The target is a DUF7079 domain-containing protein from a plant metagenome, and the sequence may cover just one domain. The site combines helices and loops, with proline, leucine and aromatic side chains alongside several arginines.

Target sequence: MTPGRLKLWQALSTLFLDTEVGDDDFAYIARVIQETGYSVTDAQSILWGEVYPALVPNLLCVAGEWAGWSDEWLLAHLRVRGRKARRPWGFLAREMEKQWREVLGRLPPGYT

Starting nanobody: EVQLVESGGGLVQAGGSLRLSCVASGITLEDNLLAWYRQPPGNERDWVATIYQGSTFYADSVKGRFTVSRDNAKNTLYLQMNSLEPEDTATYYCWDHDNRIWGQGTLVTVSS

Here is the predicted structure of the unmutated complex.
Amino acid sequence: MTPGRLKLWQALSTLFLDTEVGDDDFAYIARVIQETGYSVTDAQSILWGEVYPALVPNLLCVAGEWAGWSDEWLLAHLRVRGRKARRPWGFLAREMEKQWREVLGRLPPGYT
Amino acid sequence: EVQLVESGGGLVQAGGSLRLSCVASGITLEDNLLAWYRQPPGNERDWVATIYQGSTFYADSVKGRFTVSRDNAKNTLYLQMNSLEPEDTATYYCWDHDNRIWGQGTLVTVSS
Repeated sequence: MTPGRLKLWQALSTLFLDTEVGDDDFAYIARVIQETGYSVTDAQSILWGEVYPALVPNLLCVAGEWAGWSDEWLLAHLRVRGRKARRPWGFLAREMEKQWREVLGRLPPGYT
Repeated sequence: EVQLVESGGGLVQAGGSLRLSCVASGITLEDNLLAWYRQPPGNERDWVATIYQGSTFYADSVKGRFTVSRDNAKNTLYLQMNSLEPEDTATYYCWDHDNRIWGQGTLVTVSS
């Protein structure tokens, strides 16, 4: 577990808050990806393999978390994954992928 | 017909154990993102545990006591529940994220 991974977990977690996610959020996440130095491929794998399975339940709650998760909570509940992960199938993952593409659109041209 | 069928619920004394099963028919669970939820009497459905691509995730209230697993040969998702507490009393549902399908639930009652 590295400090950069925790920063990325925090940034990606904003996609799962029970609030409207918008341009400022996408730009923030893109900035964190750049600051931490993760490639698009690695950041994407962290989203689908480490963040999404832990936090997608918040998207299903009537009154889900909308203020965010502490560092301690994320460290206790997310799992570092050694292998790359694919995006899950299905409607919910396809909707999240649309938001992920918004994040990618805010990265500098040619960022890989 | 596509369905998920839970079984293994019942009445158990505090401190006891139960193993819940969720058998799928009409679909293959394979490497889908799968979860257990529970609905305590008079309350909303709460997330319990998730299994996805070899990783498992647990709510704080069950961590260390419950274990989620799958057996792809039997097309079955399991929840091993140990050290049961009266607060674990609920109807337990399995959920297949990829197909957006819920089971009908199995009741677990934990007496003090």

All structures and binding changes here are predictions, not laboratory measurements. Numbering runs sequentially along each chain, without an antibody scheme. Mutations are always in the binder, whose binding loops are CDR1, CDR2 and CDR3.

What do Tyr52Trp and Phe57Tyr do in CDR2? Binder Tyr52 rests on target Pro53 and Pro88 and hydrogen-bonds to Arg86's backbone, while Phe57 lies against target Pro53, Ala54 and Arg79.

Result: This variant is expected to be a much stronger binder, and both mutations are kept. The new rings retain those packing partners, though the hydrogen bond goes. Tryptophan may cover the prolines better, but neither mutation is tested alone.

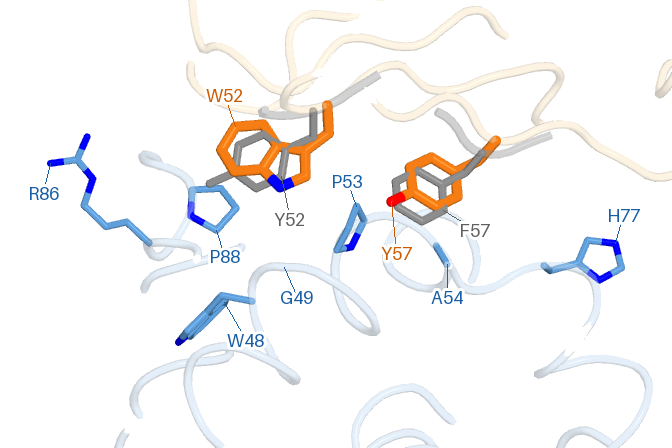
Tyr52Trp and Phe57Tyr near target Pro53, Ala54 and Pro88, with old side chains gray, new ones orange and target residues blue. Here and below, any dashes link polar atoms that lie close in one sampled model; the discussion ignores those that don't recur across predictions.

How about Leu33Ile with Thr56Pro? In CDR1, Leu33 touches target Tyr52, Pro53 and Val56. In CDR2, Thr56 makes a backbone hydrogen bond to target Arg79.

Result: Much weaker binding is expected, with no reliable placement on the target. Proline may distort the backbone, or isoleucine's branching may fit poorly.

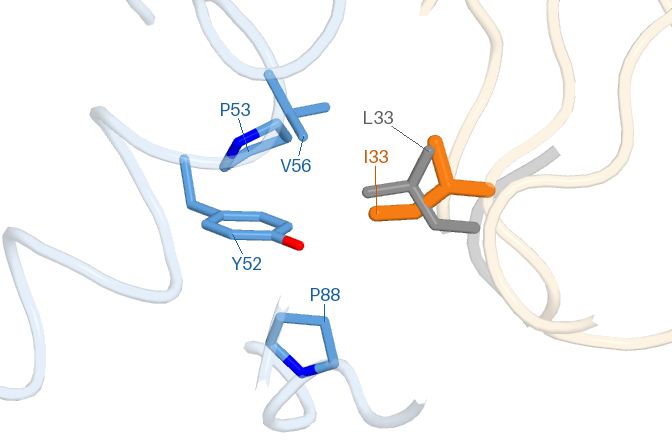
Leu33Ile beside target Tyr52, Pro53 and Val56.

What follows from Trp52Ile and Gln53Glu? In CDR2, Trp52 covers target Pro53 and Pro88, and Gln53 hydrogen-bonds to target Arg81.

Result: The pair is expected to bind far more weakly, and its position is uncertain. Losing the broad ring could outweigh any attraction between glutamate and arginine.

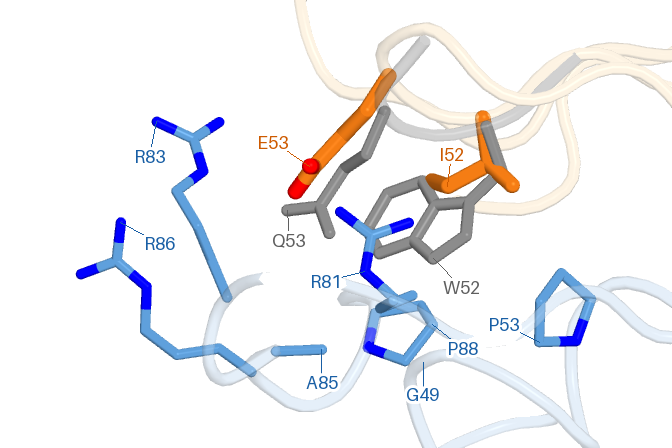
Trp52Ile and Gln53Glu overlaid on the earlier pose, near target Pro53, Arg81 and Pro88.

What about Leu33Tyr with Tyr58Lys? Leu33 sits against target Tyr52, Pro53 and Val56, while CDR2's Tyr58 grazes target His77.

Result: A much weaker binder is predicted. Tyr33 hydrogen-bonds to target Pro53's backbone but leaves target Tyr52, and Lys58 stays peripheral. Binder Trp95 also loses target Leu92, suggesting that the bulkier ring may shift the interface.

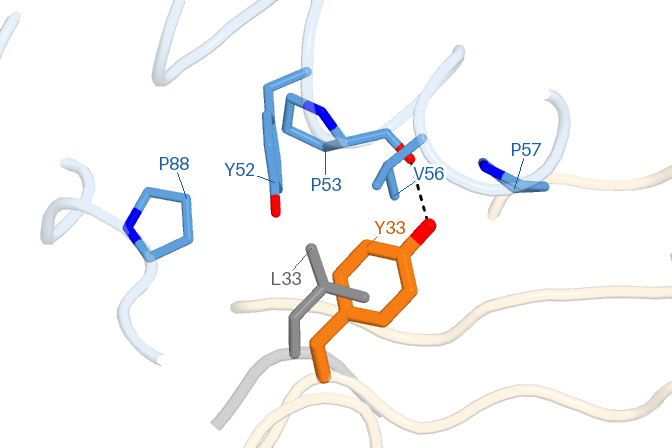
Leu33Tyr among target Tyr52, Pro53 and Val56.

How does Asp98Thr fare? This CDR3 aspartate leans on target Trp89.

Result: Expected binding falls sharply. Threonine still meets Trp89, but binder Glu44 loses target Val62, and Thr56 loses its bond to target Arg79. The local contacts do not explain the drop.

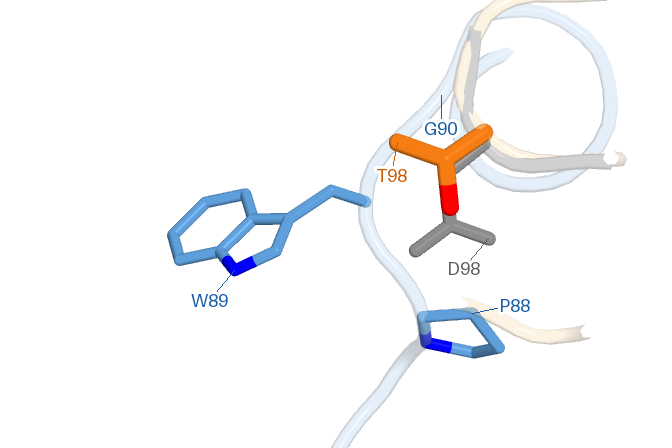
Asp98Thr beside target Pro88, Trp89 and Gly90.

What happens with Thr50Tyr and Asp98Ser? CDR2's Thr50 just reaches target Pro53 and Pro57, and Asp98 contacts target Trp89.

Result: This is expected to be a far weaker binder, with no dependable model of the complex. Tyrosine may crowd the prolines, and losing aspartate may contribute.

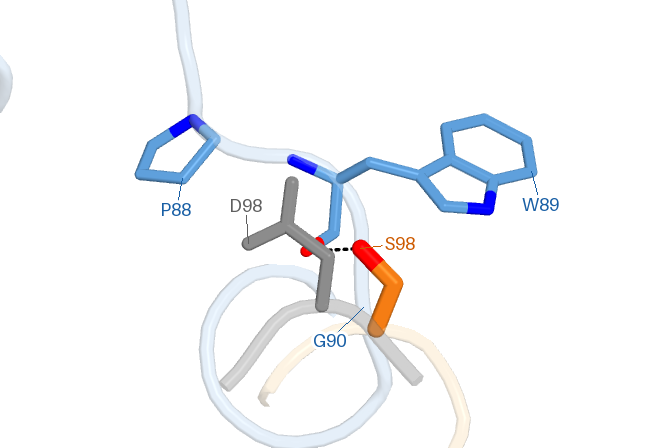
Asp98Ser near target Pro88, Trp89 and Gly90.

What do Trp95Tyr and Arg100Met change in CDR3? Trp95 spans target Leu60 and Leu92, and Arg100 lies along target Phe91.

Result: Predicted binding is much weaker. Met100 touches target Gly90 and Phe91, but Tyr95 keeps only Leu60. Binder His97 trades target Tyr52 and Leu92 for Val56 and Leu60, losing a hydrogen bond. The smaller ring may let the loop settle differently.

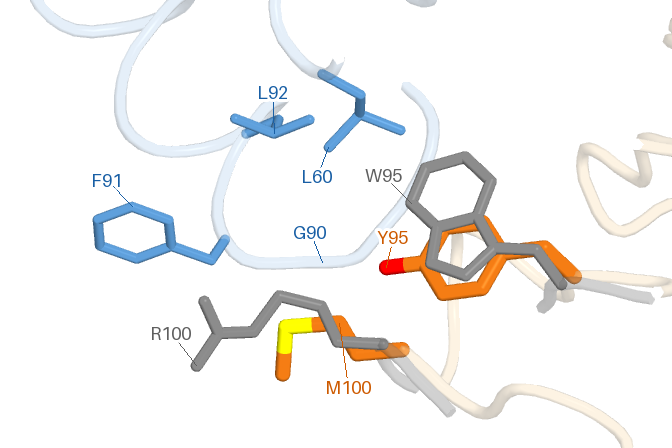
Trp95Tyr and Arg100Met with target Leu60, Phe91 and Leu92.

What is the effect of Tyr58Phe? It removes the hydroxyl from a ring that only brushes target His77.

Result: The variant is expected to be a stronger binder and becomes the best design so far. Phe58 remains marginal, while binder Gln53 gains target Ala85 and His97 gains target Pro88. The benefit is probably indirect.

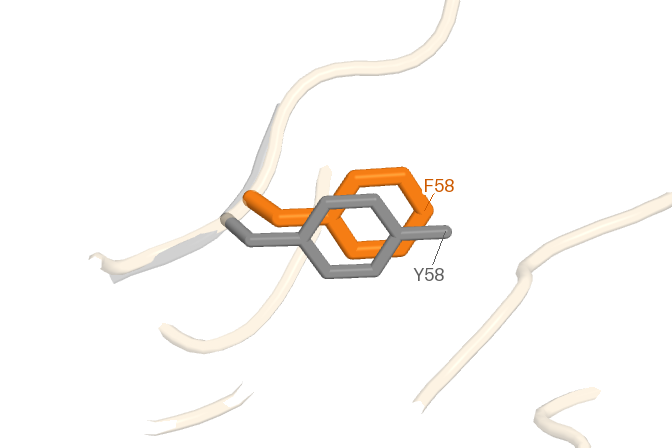
Tyr58Phe, with no target residue close enough to draw.

How do Tyr57Lys and Asp98Val fare together? Tyr57 now hydrogen-bonds to target Gly49's backbone and covers Pro53, Ala54 and Arg79. Asp98 meets target Trp89.

Result: Far weaker binding is expected, and the pose is unreliable. Lysine puts a positive charge near Arg79, a plausible penalty, although valine may share the blame.

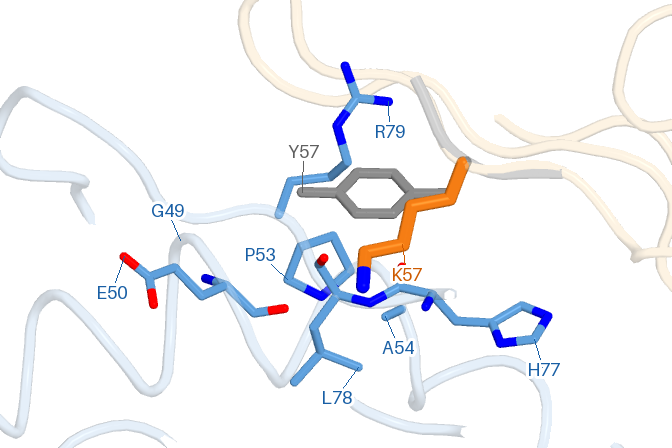
Tyr57Lys overlaid on the earlier pose, near target Pro53, Ala54 and Arg79.

What about Thr50Asp with Phe58Asn? Thr50 skims target Pro53 and Pro57, as Phe58 does target His77.

Result: The prediction is a much weaker binder without a clear pose. Burying a charge beside prolines could be costly, as could removing a ring that may support CDR2.

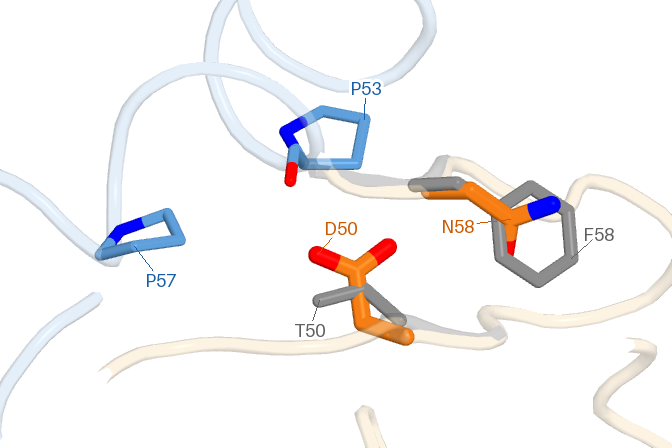
Thr50Asp and Phe58Asn overlaid on the earlier pose, with target Pro53 and Pro57.

What does Trp52Gly do? Trp52 now contacts target Pro53, Arg86, Arg87 and Pro88 and hydrogen-bonds to Trp48's backbone.

Result: Binding is expected to weaken greatly, and no convincing complex emerges. Glycine has no side chain, so the bridge between the target's helix and loop probably disappears.

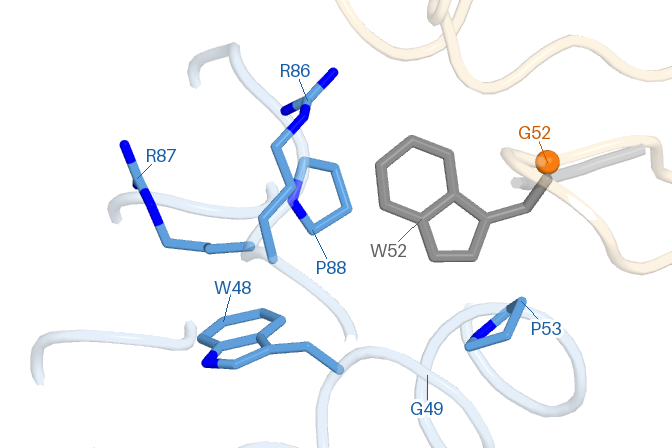
Trp52Gly overlaid on the earlier pose, among target Trp48, Pro53 and Pro88.

What comes of Thr56Pro with His97Thr? Thr56 has its backbone bond to target Arg79. CDR3's His97 hydrogen-bonds to target Tyr52 and nestles against it, Pro88 and Leu92.

Result: A far weaker binder is expected, its placement unresolved. Both variants containing Pro56 fare badly, but threonine may also be too short to replace histidine.

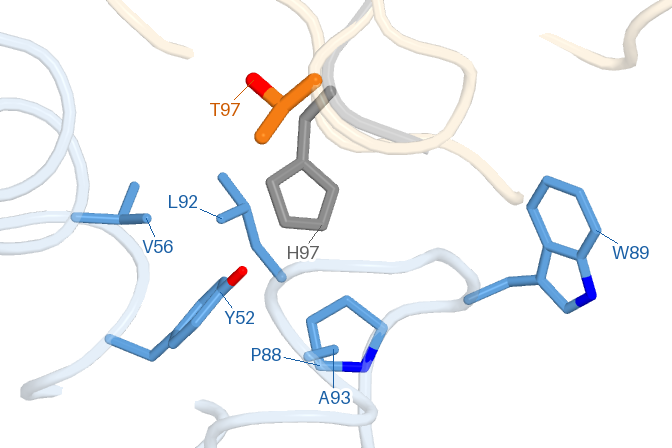
His97Thr near target Tyr52, Pro88 and Leu92.

How about Leu33Trp and Gln53Glu? Leu33 touches target Tyr52 and Pro53. Gln53 meets target Ala85 and makes backbone-mediated hydrogen bonds with Arg81 and Arg86.

Result: Predicted binding drops steeply, leaving no trustworthy pose. Tryptophan may be too bulky, and glutamate lacks glutamine's side-chain hydrogen bond donor.

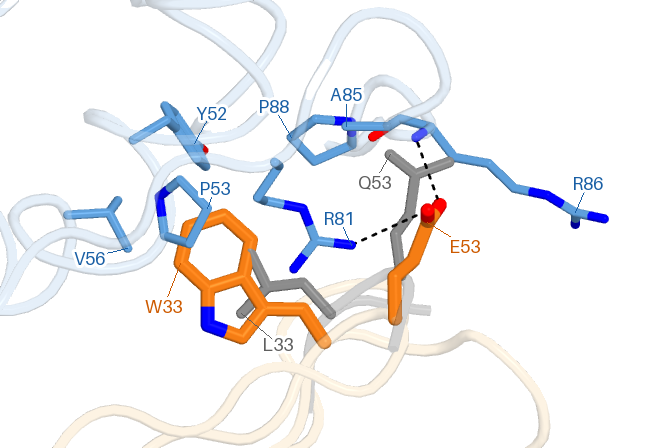
Leu33Trp and Gln53Glu with target Tyr52, Pro53, Arg81 and Arg86.

What do Thr50Val and Arg100Tyr bring? Thr50 lightly touches target Pro53 and Pro57, and Arg100 rests on target Phe91.

Result: Expected binding is about the same, so neither is kept. Val50 packs against target Pro57, and Tyr100 against target Leu60, Phe91 and Leu92. Packing also grows elsewhere, though Gln53 loses target Ala85. The extra hydrophobic contact seems merely tolerated.

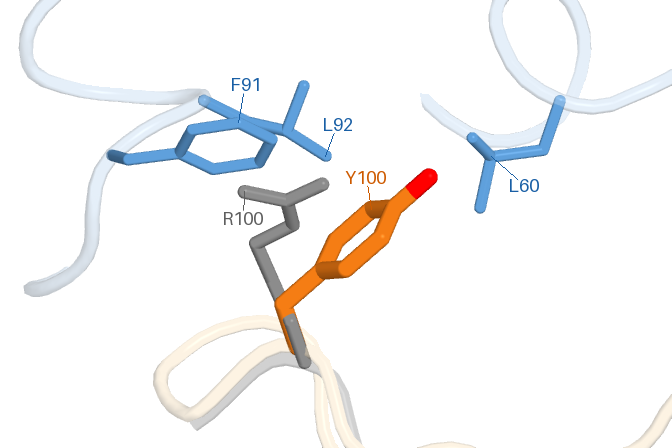
Arg100Tyr beside target Leu60, Phe91 and Leu92.

What happens with Asp98Phe and Arg100Met? The old residues contact target Trp89 and Phe91, respectively.

Result: This variant is expected to bind much more weakly. Both contacts survive and Met100 adds target Leu92. Binder His97 gains a bond to target Trp89's backbone but loses Pro88, while Trp52 loses target Arg87. Replacing aspartate may alter the loop's seating, though its effect is not isolated here.

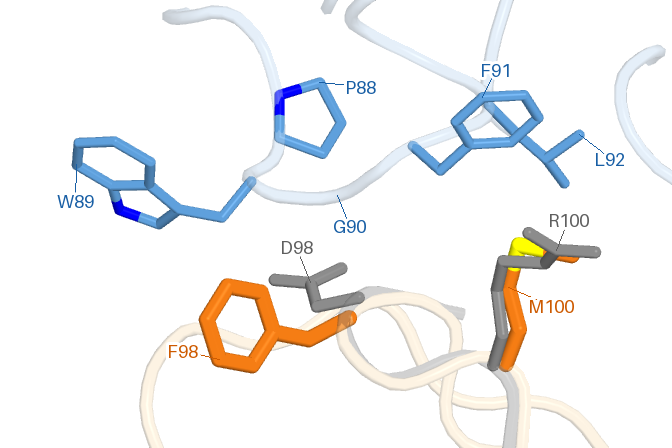
Asp98Phe and Arg100Met near target Trp89, Phe91 and Leu92.

How does Tyr57Gly fare? Tyr57 lies across target Pro53, Ala54 and Arg79 and bonds to Gly49's backbone.

Result: A much weaker binder is predicted, with no settled pose. Lost ring packing and a more flexible backbone are likely causes.

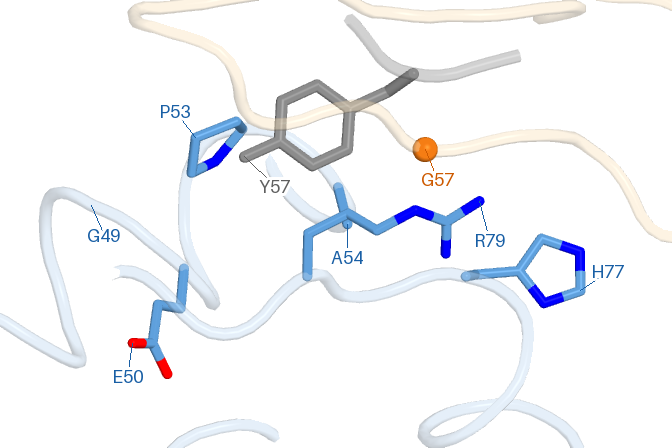
Tyr57Gly beside target Gly49, Pro53, Ala54 and Arg79.

What about Asp31Glu with Tyr57Phe? CDR1's Asp31 now scarcely reaches target Arg86, while Tyr57 has its bond to target Gly49 and its ring packing.

Result: The pair is expected to make a stronger binder, and both are kept. Glu31 forms a salt bridge and a backbone hydrogen bond with target Arg86. Phe57 keeps the packing without the Gly49 bond, and Asp98 gains a bond to target Trp89's backbone. Glutamate's longer reach may help, but the credit cannot be divided.

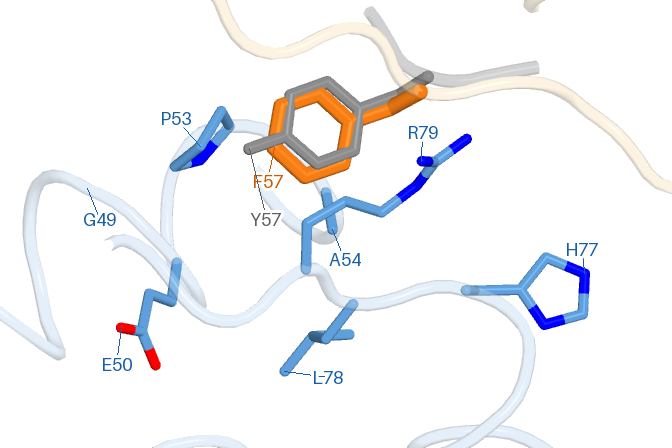
Tyr57Phe among target Gly49, Pro53, Ala54 and Arg79.

What do Leu33Lys and Gln53Trp do? Leu33 contacts target Tyr52 and Pro53, while Gln53 engages target Arg81, Ala85 and Arg86.

Result: Much weaker binding is expected, and the complex is uncertain. Lysine may bury a charge, and tryptophan may disrupt glutamine's hydrogen bonds.

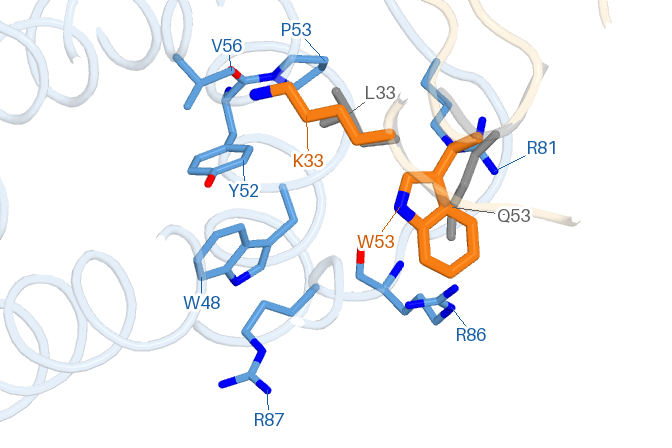
Leu33Lys and Gln53Trp overlaid on the earlier pose, near target Tyr52, Pro53, Arg81 and Arg86.

The best design overall carries Asp31Glu, Tyr52Trp and Tyr58Phe, with position 57 back to phenylalanine. It is expected to be a much stronger binder than the start, and its interface is modelled with confidence.

Final sequence: EVQLVESGGGLVQAGGSLRLSCVASGITLEENLLAWYRQPPGNERDWVATIWQGSTFFADSVKGRFTVSRDNAKNTLYLQMNSLEPEDTATYYCWDHDNRIWGQGTLVTVSS

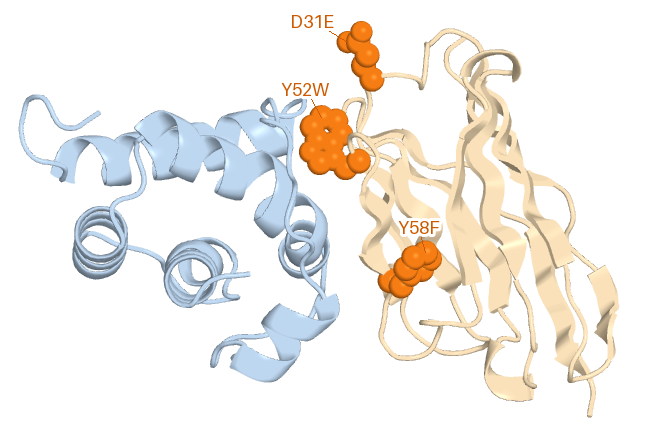
The final complex, with the target pale blue, the binder pale orange and side chains that differ from the start as orange spheres.

The predictions favor aromatic rings around target Pro53: tryptophan at binder position 52 and phenylalanine or tyrosine at 57, with phenylalanine preferred at the peripheral position 58. The target's arginines take polar partners, through a salt bridge from Glu31 and hydrogen bonds from Gln53 and Thr56. In CDR3, Trp95 and His97 cover the patch around target Leu92, and Asp98 is favored beside target Trp89. Valine at 50 and tyrosine at 100 are tolerated together.

The clearest things to avoid in the binder are glycine at 52 or 57 and threonine at 98. On the less direct evidence of paired mutations, the predictions also favor keeping Leu33, Gln53 and Asp98, and avoiding proline at 56, lysine at 57, methionine at 100, and bulk or charge at 50.